# Mutating a minibinder against the addiction module toxin RelE

Target, RelE from Alphaproteobacteria: MKSASLITVVETAPYLADAVQLMDEAERIEVVNTIAADPQAGDVIPGTGGLRKVRIPLKGRGKRGGARLITFFHDADMPVFLIAVYAKNVQGDLDTRQRKAATALTTAIRAQFGR

Starting binder, 94 residues: MSSERVKELIERLEELLDRPDFDPDEALKVMKELLEEMKKAGYPRALRNMLKKFEFAVEEYRRTGDKEKPRGALKSVRMLFAFLKYEQEQKKEQ

Predicted starting complex, target first:
Amino acid sequence: MKSASLITVVETAPYLADAVQLMDEAERIEVVNTIAADPQAGDVIPGTGGLRKVRIPLKGRGKRGGARLITFFHDADMPVFLIAVYAKNVQGDLDTRQRKAATALTTAIRAQFGR
Amino acid sequence: MSSERVKELIERLEELLDRPDFDPDEALKVMKELLEEMKKAGYPRALRNMLKKFEFAVEEYRRTGDKEKPRGALKSVRMLFAFLKYEQEQKKEQ
């Protein structure tokens, strides 16, 4: 009997709003599977309380294309949240507004379990 | 989703887990009811995954007597509930 070792992935509404513009359903499922298998993927974004930036491929974009996925992961007993996604060729990094909104969300989530 | 109903069911699960005579069948029944209520707020794939995690956690408890896994699964549910409450508050403020 195999335990359910994969982490639960939550596609937040802000993430989905952008994700449906960039990826078809199969691509979105692959993102979920990738993050569930490696929830600590990517690089921690300094000053955000634990957000990570993950590079992901986009169908039809080749080597120069792709997207950046913003995630929040705290520990293995909690879900990992998909916070944002954007195409690399449109945006190089989260802007100040996006960082502030993502930090506010993660702060609200952390407050419920005492950090 | 009724936040008060979800809160009641989480508290019931915590009470069940705190008992020395923890009843995994009753806990599973309460978890199913809890996740059905949360499903009204969306995220059906995440909620199905959480139910499967709890089912596996209960099976492990039956073999070992260790409540660590069921408690961890409830922690995941509490965090998702916090997120769902946050989303509801954002919608009310528009």

The site on RelE combines a largely hydrophobic patch (Val10, Met78, Pro79, Phe81, Leu105, Ile109, Phe113) with an acidic loop carrying Asp75 and Asp77. The binder's fourth helix covers the patch with Met79, Leu80, Phe83 and Tyr86, while its third helix meets the target strand at Thr8 and Glu11.

All structures and binding effects here are computed, not measured. Each round starts from the best design so far, the parent sequence.

## Round 1: Lys75→Met

Engineered into the parent sequence, Lys75→Met loosens predicted binding. On the binder's fourth helix, Lys75 forms a salt bridge with target Asp75 and rests against Asp77. Methionine offers that acidic loop no charge, which may be why the variant cannot be placed reliably.

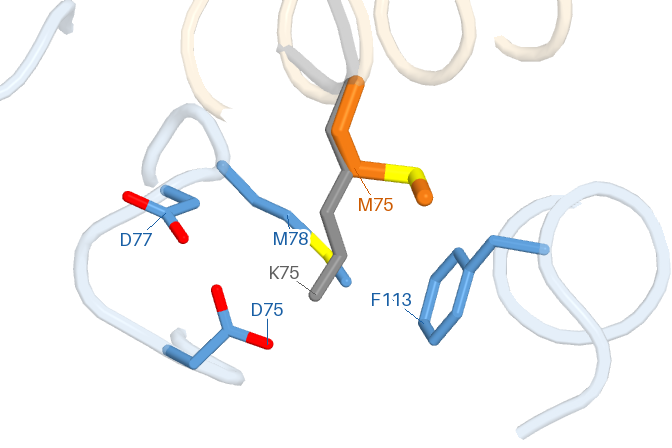
Lys75→Met laid onto the earlier pose near target Asp75 and Asp77, with the old side chain gray, the new one orange and target residues blue. Throughout, dashed lines are the polar contacts of just the one model drawn; the discussion ignores those that don't recur across predictions.

## Round 2: Met79→Tyr

With Met79→Tyr in place, the binder is predicted to bind far more tightly. Tyrosine keeps methionine's contacts with target Met78, Pro79, Ile109 and Phe113 and adds Gln112, while binder Tyr86 picks up target Ala104. The broad ring probably fills this part of the patch better. The mutation is carried forward.

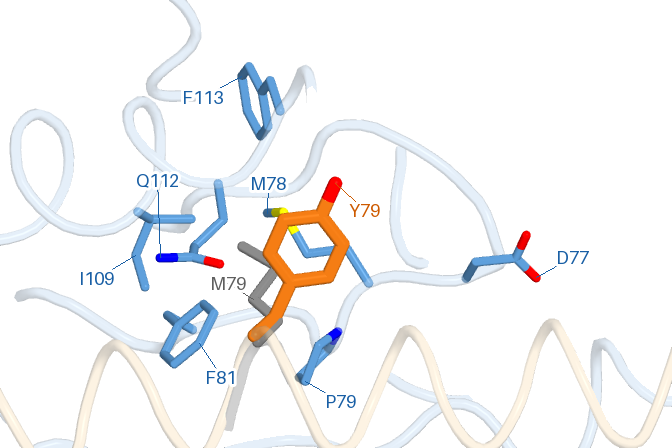
Met79→Tyr among target Met78, Pro79, Ile109, Gln112 and Phe113.

## Round 3: Phe83→Asp

The computed verdict on Phe83→Asp is much worse binding. Binder Phe83 lies against target Val10, Thr12, Phe81 and Leu105, whereas the variant finds no convincing position. Swapping the ring for a charge likely costs both packing and the energy of stripping water from a carboxylate.

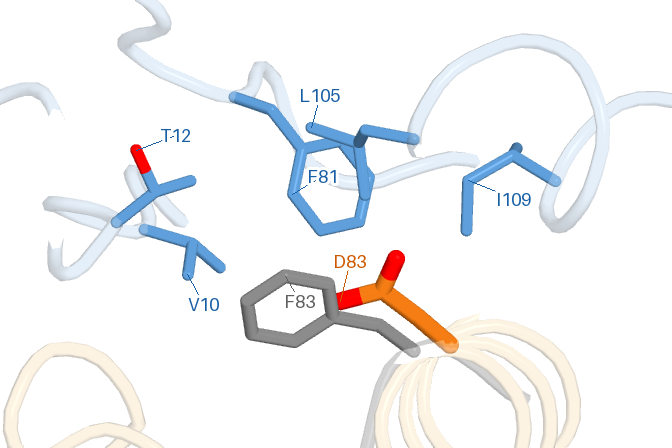
Phe83→Asp laid onto the earlier pose, with target Val10, Phe81 and Leu105.

## Round 4: Leu80→Ile

After Leu80→Ile, predicted affinity is far lower. Binder Leu80 only grazes target Val10, so its contacts do not explain the loss, and the variant's placement is uncertain. Isoleucine's β-branch may fit poorly in this helix.

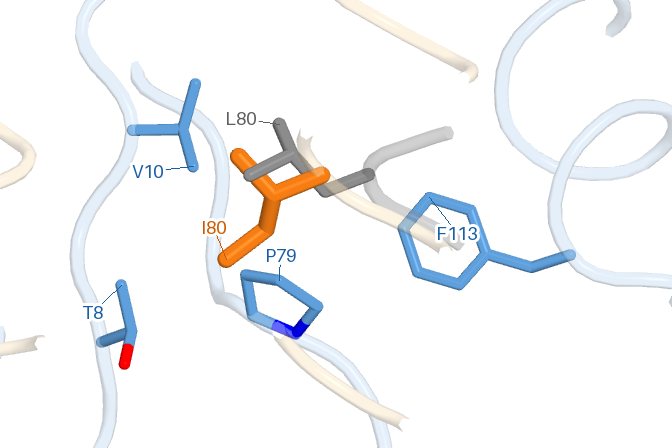
Leu80→Ile near target Thr8, Val10 and Pro79.

## Round 5: Ser76→His

By the model's reckoning, Ser76→His makes a far weaker binder than the parent sequence. Binder Ser76 hydrogen-bonds to the backbone of target Asp77 through both its main chain and its hydroxyl. So close an approach probably leaves no room for an imidazole, and no dependable complex emerges.

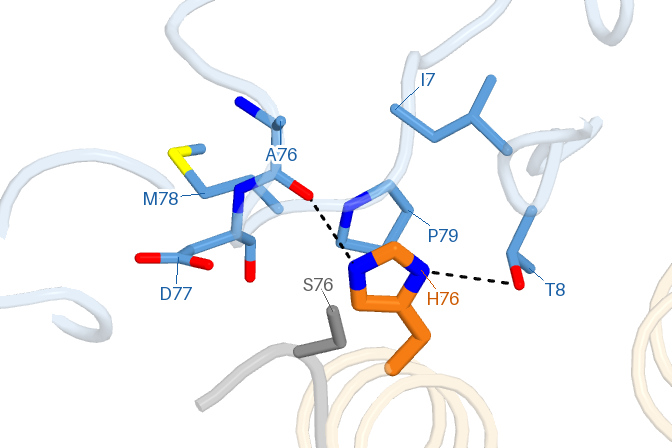
Ser76→His beside target Asp77, Met78 and Pro79.

## Round 6: Phe56→Glu

Introducing Phe56→Glu greatly loosens predicted binding. From the binder's third helix, Phe56 touches target Met1 and Leu6, but glutamate holds neither. The binder shifts, gaining hydrogen bonds to the target backbone at Leu6 and Ala13, while its Tyr43 leaves target Val10 and its Asn49 leaves target Thr8. The new bonds apparently fail to repay those losses.

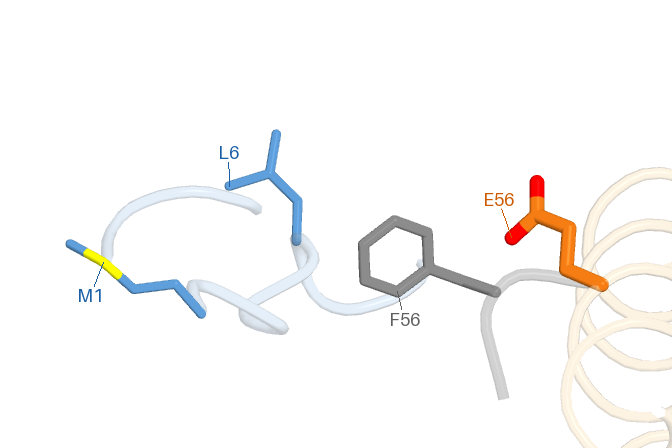
Phe56→Glu with target Met1 and Leu6.

## Round 7: Glu60→Asn

Carrying Glu60→Asn, the binder is expected to bind about as before. Glu60, on its third helix, merely brushes target Met1, and asparagine makes no lasting contact, so little seems at stake. The parent sequence keeps Glu60.

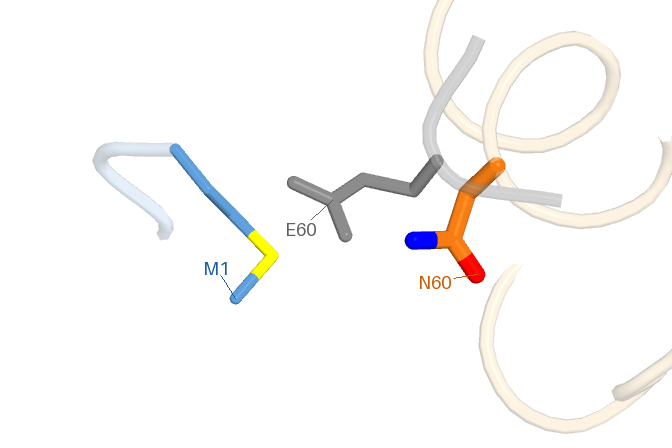
Glu60→Asn near target Met1.

## Round 8: Gly72→Pro

For Gly72→Pro, the modelled verdict is worse binding. Proline sits more fully against target Asp77 than glycine does, and binder Phe56 trades target Leu6 for Ala4. Proline lacks a backbone amide hydrogen and may distort the fourth helix enough to outweigh the added contact.

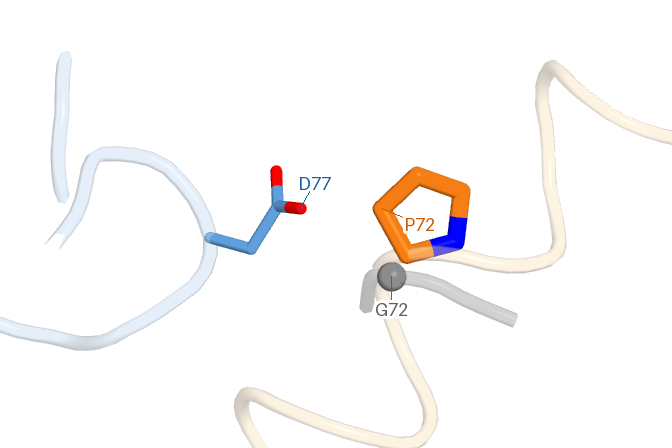
Gly72→Pro beside target Asp77.

## Round 9: Lys69→Arg and Ser76→Thr

After Lys69→Arg and Ser76→Thr, computed affinity is lower. Neither side chain at binder position 69 engages the target steadily. Thr76 still bonds to the backbone of target Asp77 and adds contact with Pro79, but the bond between the two main chains disappears, as does binder Asn49's packing against target Thr8. Threonine's extra methyl is a plausible cause, though the two mutations are not separated.

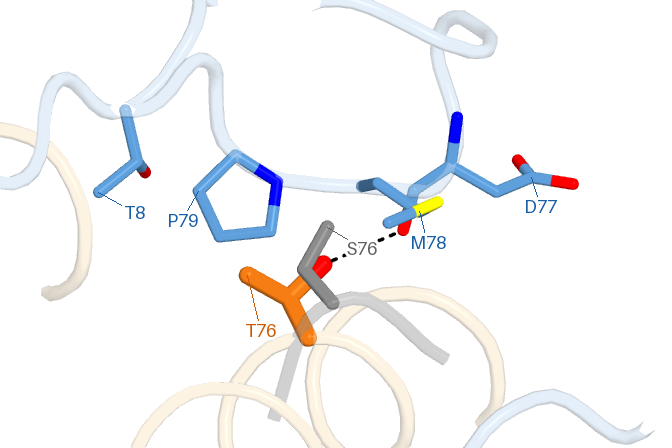
Ser76→Thr with target Thr8, Asp77 and Pro79.

## Round 10: Phe83→Tyr

The model rates the Phe83→Tyr variant a stronger binder than the parent sequence. The ring retains target Val10, Thr12, Phe81 and Leu105, reaches Ile109, and now hydrogen-bonds to the backbone of Ala13. The hydroxyl seems to find a polar partner at the patch's edge without sacrificing packing. Tyr83 joins the parent sequence.

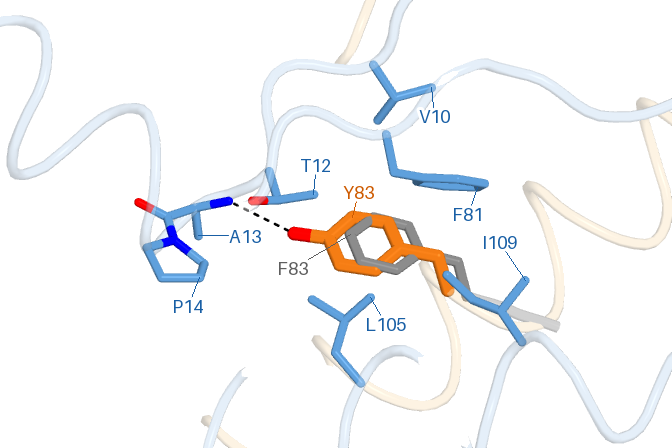
Phe83→Tyr among target Val10, Ala13, Phe81 and Leu105.

## Round 11: Asn49→His and Gln90→Leu

Built into the parent sequence, Asn49→His and Gln90→Leu sharply loosen predicted binding. On the binder's third helix, His49 preserves asparagine's hydrogen bond and packing with target Thr8 and adds a bond to the Leu6 backbone. Position 90, late in the fourth helix, has no stable partner before or after. The cost may lie elsewhere, since binder Arg78 loses target Arg115, and binder Tyr79 loses target Asp77 and Gln112.

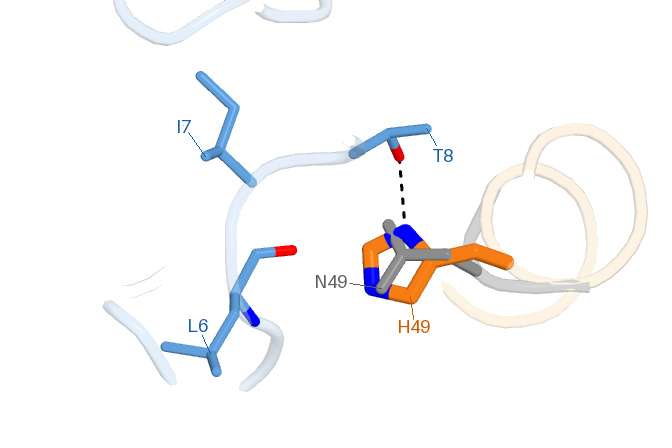
Asn49→His beside target Leu6, Ile7 and Thr8.

## Round 12: Ser76→Tyr and Glu87→Ile

Once Ser76→Tyr and Glu87→Ile are made, the binder is predicted to bind far more loosely. Its position on the target becomes uncertain. Binder Glu87 only skims target Ala13, whereas Ser76 is bonded to the target's Asp77 backbone. Crowding by tyrosine would fit the histidine result, but Ile87 may contribute too.

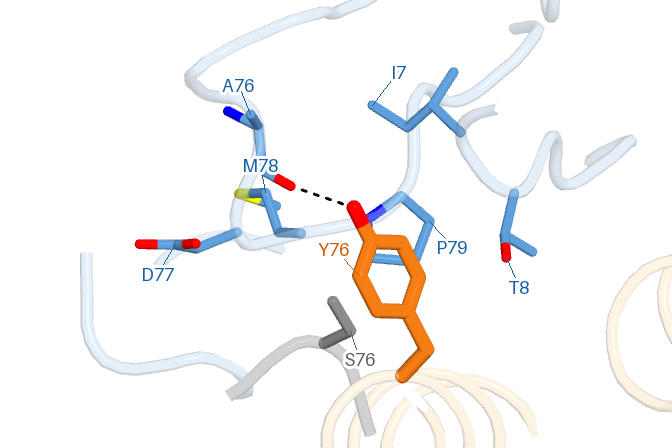
Ser76→Tyr near target Asp77, Met78 and Pro79.

## Round 13: Phe56→Met and Gln90→Leu

The computed verdict on Phe56→Met with Gln90→Leu is much poorer binding. Binder Phe56 rests on target Leu6, which methionine hardly reaches, and position 90 again stays unengaged. A flexible chain may substitute badly for the ring, although this pair cannot establish that.

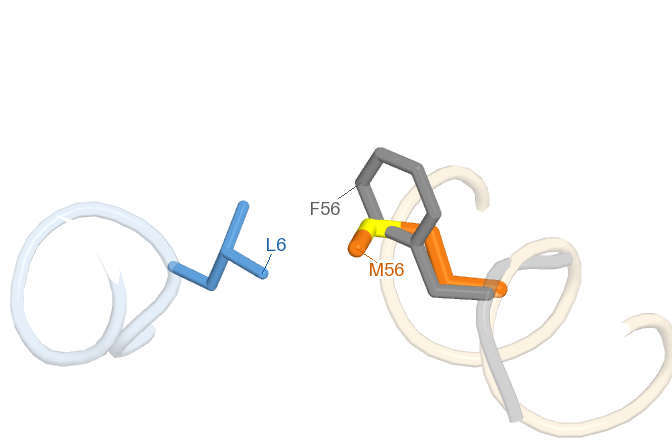
Phe56→Met with target Leu6.

## Round 14: Asn49→His

After Asn49→His alone, predicted affinity is far lower. The hydrogen bond and packing with target Thr8 give way to a glancing touch on Leu6, and binder Arg78 again loses target Arg115. Histidine fares badly whether Thr8 is held, as in round 11, or lost, suggesting that its bulk disturbs how the binder seats.

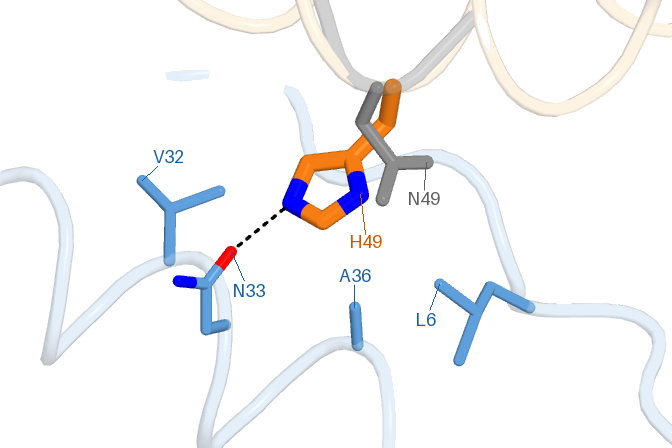
Asn49→His, with the old binder laid onto the new pose, near target Leu6, Val32 and Asn33.

## Round 15: Tyr86→Ala and Gln90→Leu

By the model's reckoning, Tyr86→Ala with Gln90→Leu gives a stronger binder. Where Tyr86 covers target Ala104, Leu105 and Ala108, alanine keeps only Leu105, but Leu90 now settles onto target Ala101, Ala104 and Leu105. Binder Glu87 also meets target Ala13, and binder Glu93 forms a salt bridge with target Lys100.

Leu90 finds no such seat while Tyr86 is present, so removing the ring one helical turn away plausibly lets it approach. Both mutations are carried forward.

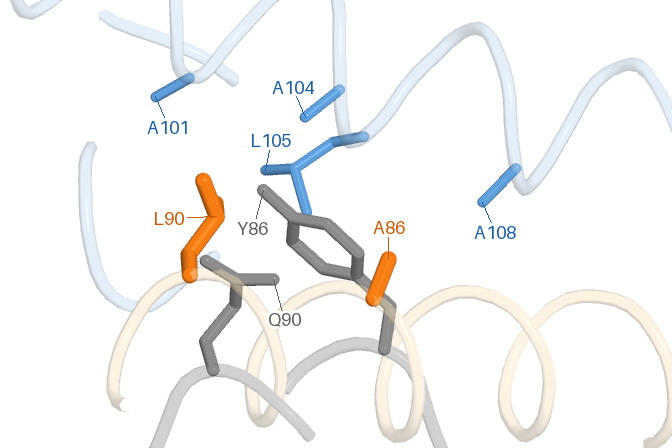
Tyr86→Ala and Gln90→Leu along target Ala101, Ala104, Leu105 and Ala108.

## Round 16: Phe56→Ala and Leu90→Glu

Together, Phe56→Ala and Leu90→Glu greatly loosen modelled binding. Ala56 gives up the ring's contact with target Met1, and Glu90 loses target Leu105 while only brushing Ala101 and Ala104. Polar contacts reshuffle: binder Lys75 gains a salt bridge to target Asp75, but binder Tyr43 and Arg78 lose bonds to the target backbone. Lost hydrophobic contact at either mutated position could be responsible.

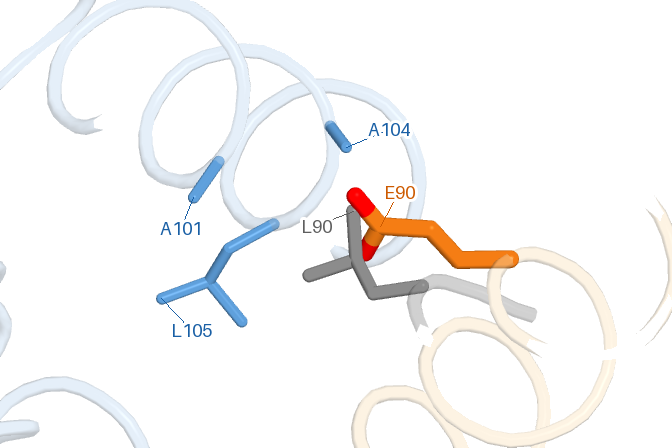
Leu90→Glu near target Ala101, Ala104 and Leu105.

## Round 17: Glu93→Asp

With Glu93→Asp, the binder is expected to bind much as before. The shorter side chain loses the salt bridge to target Lys100, which suggests that this pairing near the binder's end is worth little. The parent sequence retains Glu93.

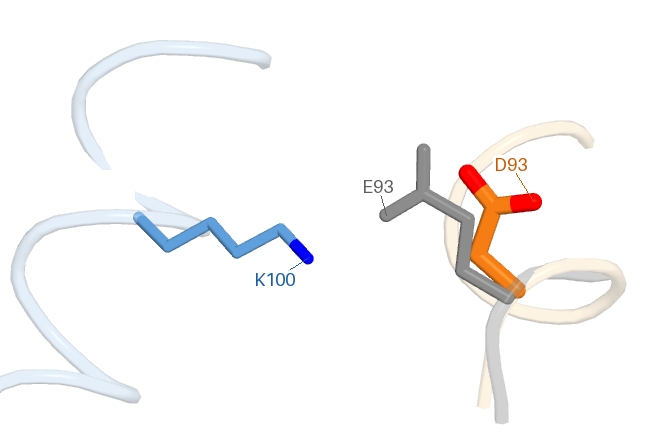
Glu93→Asp with target Lys100.

## Round 18: Leu90→Glu

For Leu90→Glu alone, the predicted verdict is far worse binding. Leucine covers target Ala101, Ala104 and Leu105, and without it the model settles on no trustworthy arrangement. Those nonpolar side chains presumably offer a carboxylate nothing in return for its lost water.

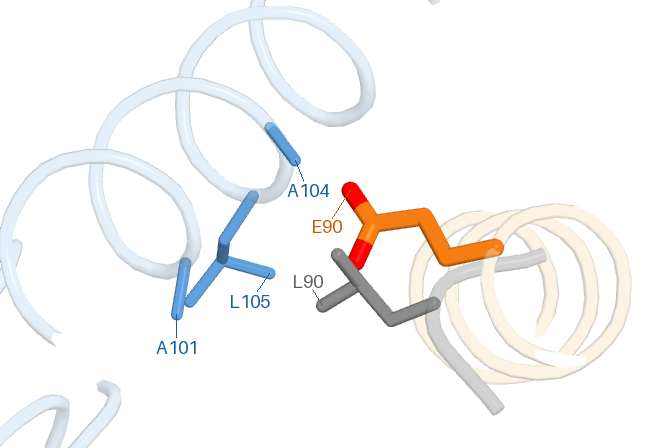
Leu90→Glu beside target Ala101, Ala104 and Leu105.

## The final design

The best design comes from round 15 and carries Met79→Tyr, Phe83→Tyr, Tyr86→Ala and Gln90→Leu. Its interface is modelled with confidence, and its predicted binding is far better than the starting binder's.

Final sequence: MSSERVKELIERLEELLDRPDFDPDEALKVMKELLEEMKKAGYPRALRNMLKKFEFAVEEYRRTGDKEKPRGALKSVRYLFAYLKAEQELKKEQ

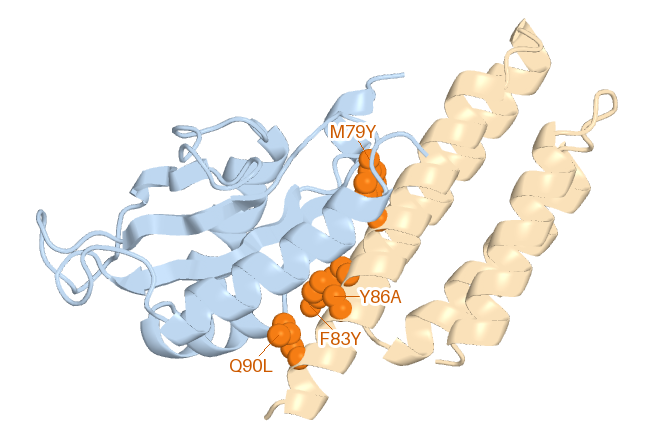
The final complex, with the target pale blue, the binder pale orange and side chains that differ from the start as orange spheres.

## What RelE wants from a binder

The predictions favor a helix that lays aromatic rings on the hydrophobic patch: tyrosine at binder position 79 against target Pro79, Ile109 and Phe113, and tyrosine at 83, where it also bonds to the target's Ala13 backbone. They prefer leucine over isoleucine at 80, and leucine at 90 paired with a small alanine at 86.

Around that core, they favor binder Lys75 by the acidic loop, a compact Ser76 against the target's Asp77 backbone, Asn49 at target Thr8, and Phe56 near the target's N-terminus. Binder positions 60 and 93 tolerate the modest changes tried. The things to avoid in the binder are acidic residues at 56, 83 or 90, histidine at 49, added bulk at 76 and proline at 72.